# Fitting a nanobody to flagellar FliJ

A cysteine sits near the end of a helix in the flagellar FliJ protein, flanked by small side chains and with charged ones farther off. This is the site our nanobody faces. Each variant below is made from the best design so far, the current lead, and compared with it. All structures and outcomes are model predictions, so experiments might tell a different story.

Target sequence: MKYTQKQIDKFNRQKYITELEKISKNLFRMLRDENVCSQSFMVKFEELKKKFDTKEVVQLDSEYHQELKVYIERLYTQTCAVELFSDKALNDIRDAEMSNLNRLQKLKNATSYKKDKHKSKHKHEDWG

Starting nanobody: QVQLQESGGGLVQAGGSLRLSCAASGSLSRLKVMGWYRQAPGKQREFVAISGNEYILYAGSVKGRFTISRDNAKNTVYLQMNSLEPEDTAVYYCNVKTVSGNYWGQGTQVTVSA

Folding the sequences together gives this model.
């Protein structure tokens, strides 16, 4: 190998953050789309969780990324609270989690504002 | 490919306490949810308490009386049950959900006498 351990760790951190953001974007889209049924939701969620679990766990410096990780775990834990995941269970999760989605969007915007201070005064961000 | 070993059940008088343990071995994922369900005679199995890596959830009927905890080094989940009442009488099942599987213990009997 031609890379130092420090370089390998940096590369792994970026891959982890990339997958974390990808799974979060997909989950948020499905939660907001009332036409997504419980079966479709769980099939996709299980697939995304399985892919994410293959990534090496890394320390997250950003409050936004720390909160995304917690949110994914809370969402998964709630799906495990029933033996049979139904449309009612999915809608109960949607009702309980909408305020958390709004909070995460505010946190994302605050992080992006610092990064983008010299690029643009008018940036619009979308959850999906 | 995951094996579960439960312990800690038994007979206790109302107001008493018990601590359940469940040790998991085998092919565990980093993302896992561990916890406890219970089934009283003639009733459907119901959720009691579950612990994800970052979140704990309790059934309303046990909140404030039961405490779930994990020892990740031993892959073991515990349920501390305080202020037990006869309605807590059931077979308690350990459950571990991984990203690719859902595993159940054999169950341990908890009996709370008046």

Numbering runs sequentially along each chain, without an antibody scheme. At the start, the binder's CDR2 loop lies along the target helix from K69 to A81, which includes that cysteine, C80. CDR1 and CDR3 also reach the area around target D53, and the framework meets target E83.

## 1. I50F

Is the I50F variant predicted to be a stronger or weaker binder than the starting design?

Prediction: Neither, about on par.

In CDR2, I50 rests against target T77, C80 and A81. Phenylalanine keeps C80 and A81 but loses T77. Elsewhere, binder Y37 gains a hydrogen bond to the backbone of target A81, and the backbone of binder N53 gains one to target E73. These changes may cancel out, and I50 stays.

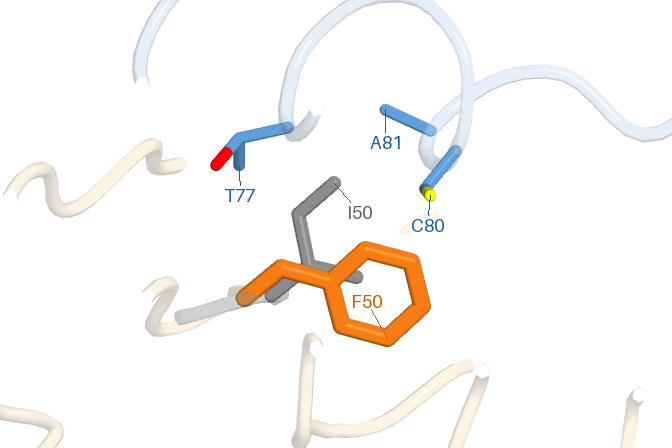
I50F, with the old side chain in gray, the new one in orange, and target T77, C80 and A81 in blue. These views use one predicted model apiece and draw its polar contacts as dashes; some don't hold up in repeat predictions, and the text doesn't count them.

## 2. L31W

Is L31W a gain or a loss for modelled binding?

Prediction: Seemingly a gain.

In CDR1, L31 touches target K49 and D53. Tryptophan keeps the K49 contact and a backbone hydrogen bond to D53, and now reaches target F52 and E73. Its broad ring probably buries more surface, outweighing the lost hydrogen bond between binder T98 and target Y76. This variant becomes the current lead.

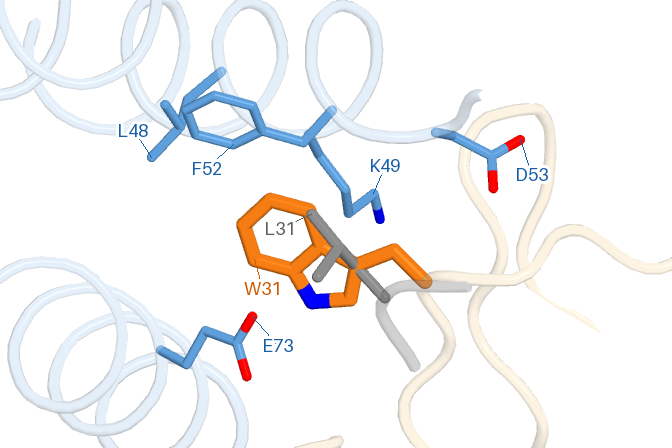
L31W beside target K49, F52, D53 and E73.

## 3. N53R

Were the binder to carry N53R, how would it fare relative to the current lead?

Prediction: Likely far worse.

N53, in CDR2, lies against target E73. With arginine there, the binder has no reliable placement on the target, so the contacts cannot explain the drop. The mutation is set aside.

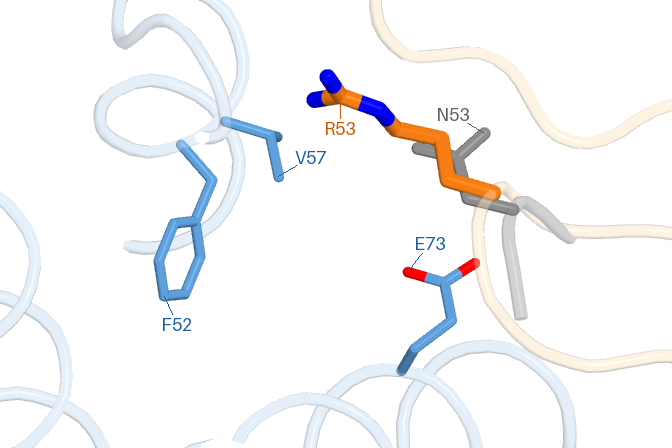
N53R with target F52, V57 and E73.

## 4. R30K+V33A+G52K

Should we expect R30K+V33A+G52K to boost binding?

Prediction: No, expect a steep decline.

In CDR1, R30 hydrogen-bonds to the backbone of target K55 and, through its own backbone, to target D53, while V33 touches target Y76. G52, in CDR2, only grazes target T77. The variant finds no convincing fit and is dropped. Lysine may be too large for the glycine's spot, but no single mutation can be blamed.

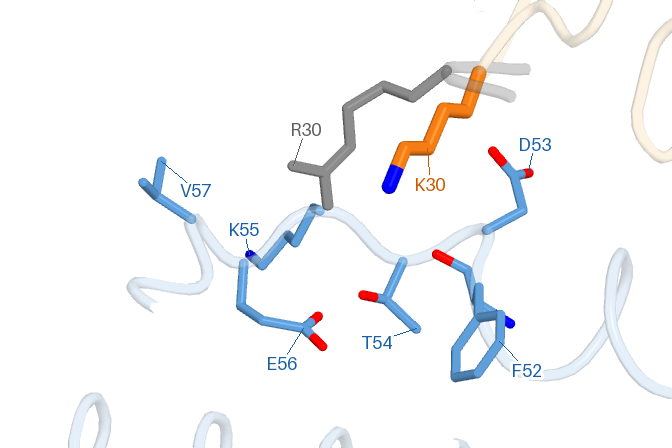
R30K, laid onto the earlier design's pose, near target D53 and K55.

## 5. V99K

Is the V99K variant predicted to hold onto the target as well as the current lead?

Prediction: No, it holds on far less well.

V99, in CDR3, nestles against target K49, K50 and D53. After the mutation, the binder's position becomes uncertain. A compact, uncharged side chain plausibly suits the hydrocarbon stems of those lysines better than a charged one does. V99 stays.

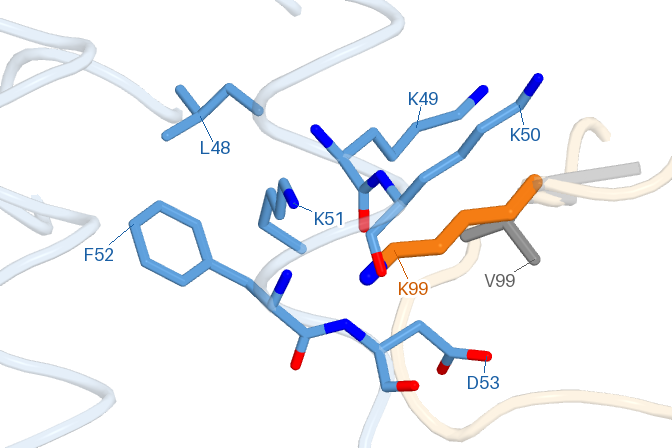
V99K, overlaid on the earlier pose, with target K49, K50 and D53.

## 6. S29V+R30W+N53I

Does S29V+R30W+N53I make a stronger or weaker binder in the model?

Prediction: Much weaker.

In the current lead, CDR1's S29 brushes target D53, R30 hydrogen-bonds to target D53 and K55, and CDR2's N53 meets target E73. With all three made hydrophobic, no dependable complex emerges. Losing the arginine's bond to the K55 backbone may contribute, though this variant cannot isolate it. None is kept.

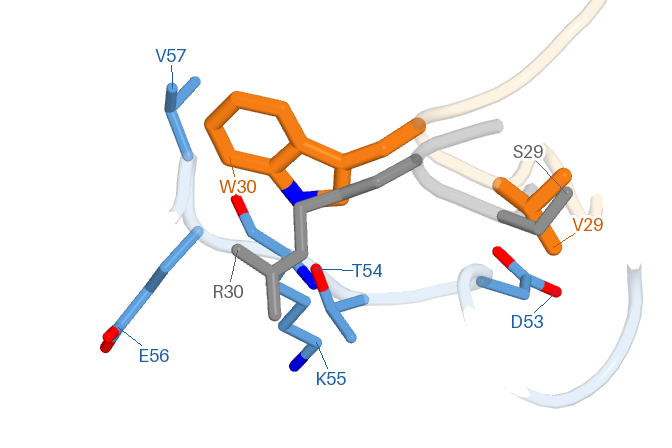
R30W and S29V beside target D53, T54 and K55.

## 7. I50T

Would you call I50T a gain or a loss for predicted binding?

Prediction: Seemingly a loss.

Binder I50 covers target T77, C80 and A81, and threonine leaves the docking in doubt. Since phenylalanine is tolerated here, this largely nonpolar patch seems to need more hydrophobic bulk than a small, polar threonine supplies. Isoleucine remains.

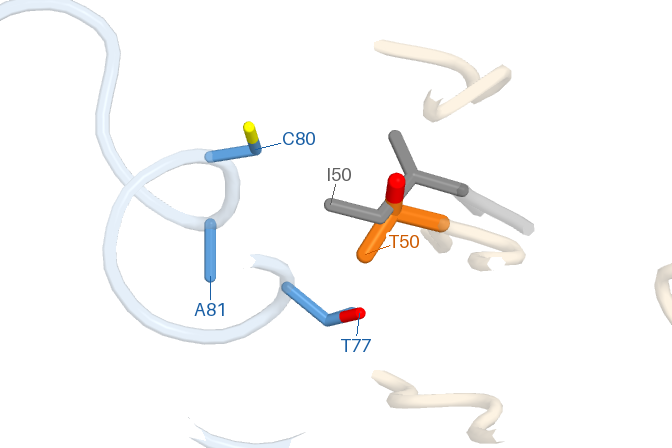
I50T facing target T77, C80 and A81.

## 8. R30Y+W31E+V99D

How would a binder carrying R30Y+W31E+V99D fare against the current lead?

Prediction: Likely much worse.

These CDR1 and CDR3 mutations replace the arginine bonded to target K55's backbone, the tryptophan against target K49, F52 and E73, and the valine beside target D53. The model cannot settle on a placement. The new negative charges might be repelled by D53 and E73, but the effects are entangled, and the variant is discarded.

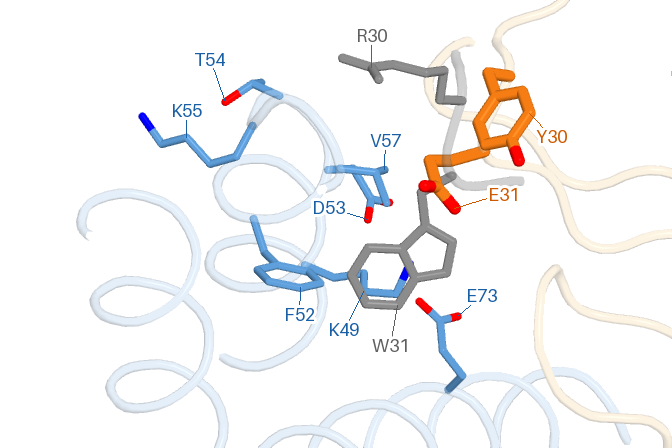
W31E and R30Y among target K49, F52, D53, K55 and E73.

## 9. V33A+E54L+Y55I

Should we expect a boost in binding from V33A+E54L+Y55I?

Prediction: Yes, a large boost is likely.

In CDR2, E54 forms a salt bridge with target K69 but also sits near the like charge of target E73. Leucine gives up the bridge and packs against both, presumably relieving the repulsion. Next door, I55 keeps the tyrosine's contacts with target R74 and T77 and adds E73. In CDR1, V33A shifts its contact from target Y76 to C80.

The gain comes even though binder R30 and W31 lose their backbone hydrogen bonds to target D53, and W31 leaves target F52. Credit belongs to the mutations as a group, and all enter the current lead.

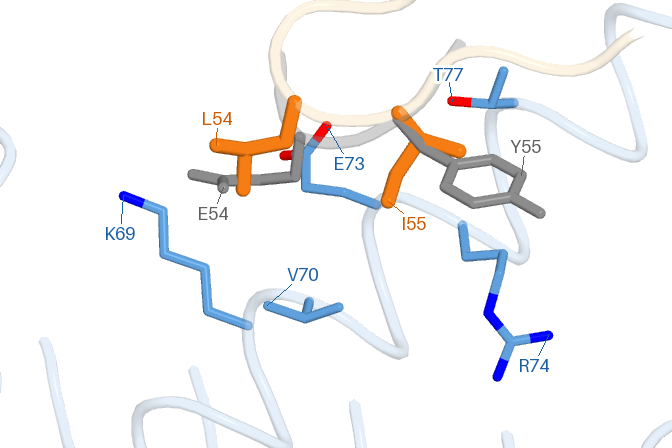
Y55I and E54L along target K69, V70, E73, R74 and T77.

## 10. L54F+I55M+K97R

In the model, does L54F+I55M+K97R still hold onto the target as well as before?

Prediction: Yes, about as well.

In CDR2, F54 trades target K69 for V70, and M55 trades target E73 for Q78. In CDR3, R97 still touches target C80, but its hydrogen bond moves from that residue's backbone to V82's. Binder R30 and W31 regain their bonds to target D53. Each mutation preserves hydrophobicity or charge, which may explain the tie. The current lead stands.

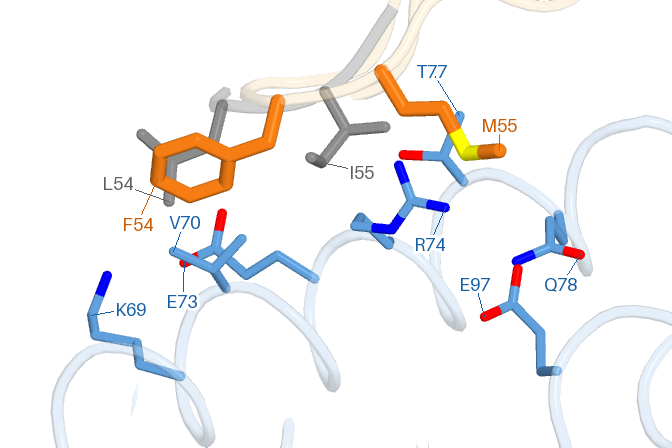
I55M and L54F along target V70, E73, R74, T77 and Q78.

## 11. R30K+L57V+K97S

Is R30K+L57V+K97S computed to bind more strongly or more weakly than the current lead?

Prediction: Far more weakly.

Binder R30 and K97 hydrogen-bond to the target backbone at K55 and C80 respectively, while L57, in CDR2, leans on target T77 and Q78. The variant has no trustworthy binding position. Each replacement is shorter and may fall short of its partner, though which matters most is unknown. None carries forward.

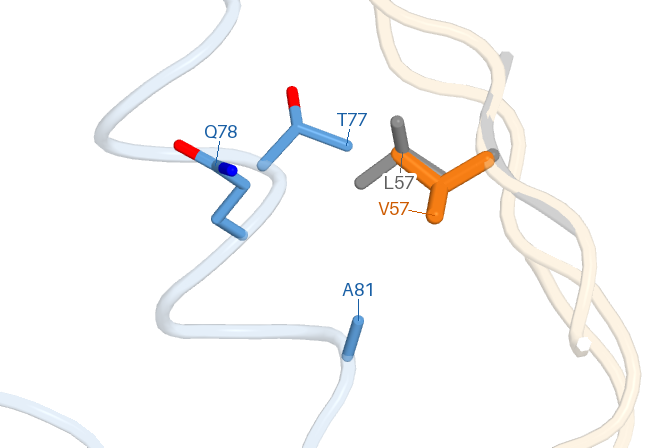
L57V, laid onto the earlier pose, near target T77, Q78 and A81.

## 12. N53R

On the current lead, is N53R a gain or a loss for modelled binding?

Prediction: Seemingly a gain.

Binder N53 now only skims target E73, and arginine makes no lasting target contact, so direct contacts do not explain the result. Elsewhere, binder K32 gains a hydrogen bond to target Y76 and binder Y37 settles against target A81, suggesting an indirect effect.

The same mutation fares badly in variant 3, before V33A+E54L+Y55I, so its effect evidently depends on the surrounding sequence. It joins the current lead.

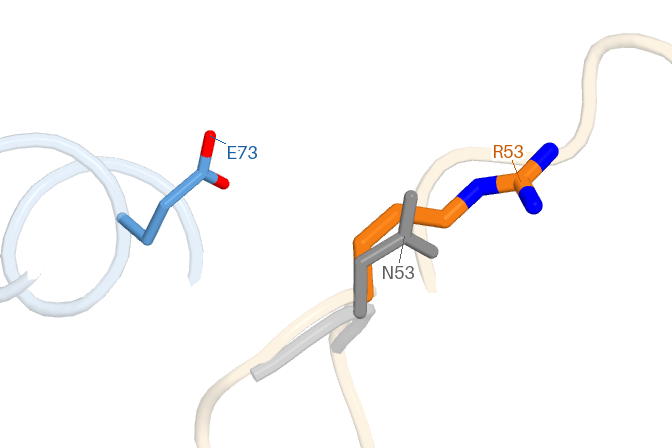
N53R shown with target E73.

## 13. I55Y

Were the binder to carry I55Y, how would it compare with the current lead?

Prediction: Likely far worse.

Restoring the original CDR2 tyrosine keeps contact with target R74 and T77 but gives up E73. Isoleucine seems to fit this stretch of helix better than a flat ring, which suggests that Y55I contributes to the gain in variant 9. I55 stays.

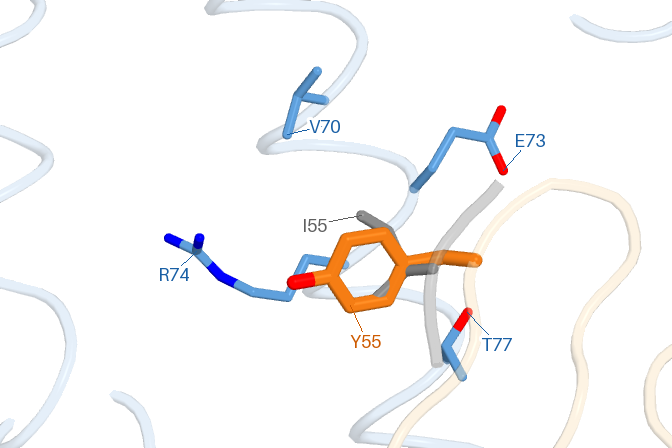
I55Y against target V70, E73, R74 and T77.

## 14. L57R

Should we expect L57R to improve binding?

Prediction: No, expect a sharp decline.

Binder L57 lies across target T77 and Q78, and with arginine the model yields no clear complex. A long, charged side chain probably cannot reproduce leucine's packing, and nearby target R74 may repel it. Leucine is retained.

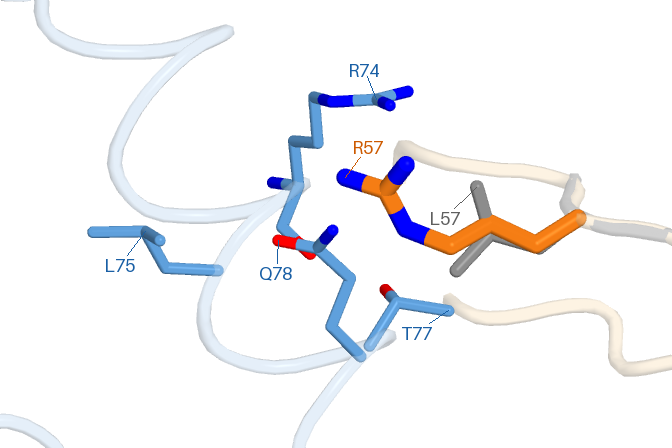
L57R, overlaid on the earlier pose, near target R74, T77 and Q78.

## 15. I55W

Is the I55W variant expected to hold on as well as the current lead?

Prediction: No, much less well.

Where binder I55 fits against target E73, R74 and T77, tryptophan leaves the nanobody without a credible placement. Together with the tyrosine result, this suggests that bulky aromatics suit the position poorly. The current lead is unchanged.

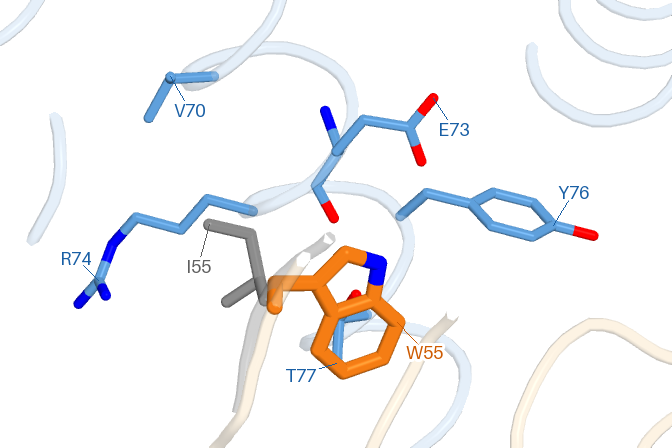
I55W, laid onto the earlier pose, with target E73, R74 and T77.

## What this target wants

The best design is variant 12, which carries L31W+V33A+N53R+E54L+Y55I. It is predicted to bind far better than the start, with a confidently modelled interface.

Final sequence: QVQLQESGGGLVQAGGSLRLSCAASGSLSRWKAMGWYRQAPGKQREFVAISGRLIILYAGSVKGRFTISRDNAKNTVYLQMNSLEPEDTAVYYCNVKTVSGNYWGQGTQVTVSA

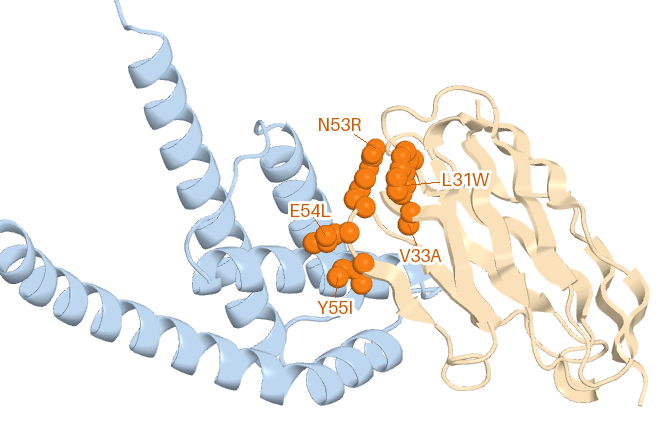
The final complex, with the target in pale blue, the binder in pale orange and the mutated side chains as orange spheres.

The predictions favor a hydrophobic CDR2 face along the target helix, with binder I50 on C80 and A81, L54 on V70 and E73, I55 on E73, R74 and T77, and L57 on T77 and Q78. Medium-sized aliphatic side chains suit all of these positions, although phenylalanine is tolerated at 50, as are F54 and M55 together with R97.

Around that face, binder A33 and K97 touch target C80, binder F47 meets A81, and binder Y37 hydrogen-bonds to the backbone of both. Salt bridges join binder K32 to target E46 and binder R45 to target E83. Tryptophan at binder position 31 helps when introduced, and arginine at 53 only in the later background, yet neither makes a steady contact in the final model.

On the binder, the predictions argue against large aromatics at 55, a small polar residue at 50, and positive charge at 57 or 99. Keeping R30 also looks prudent, although it is only ever changed alongside other residues.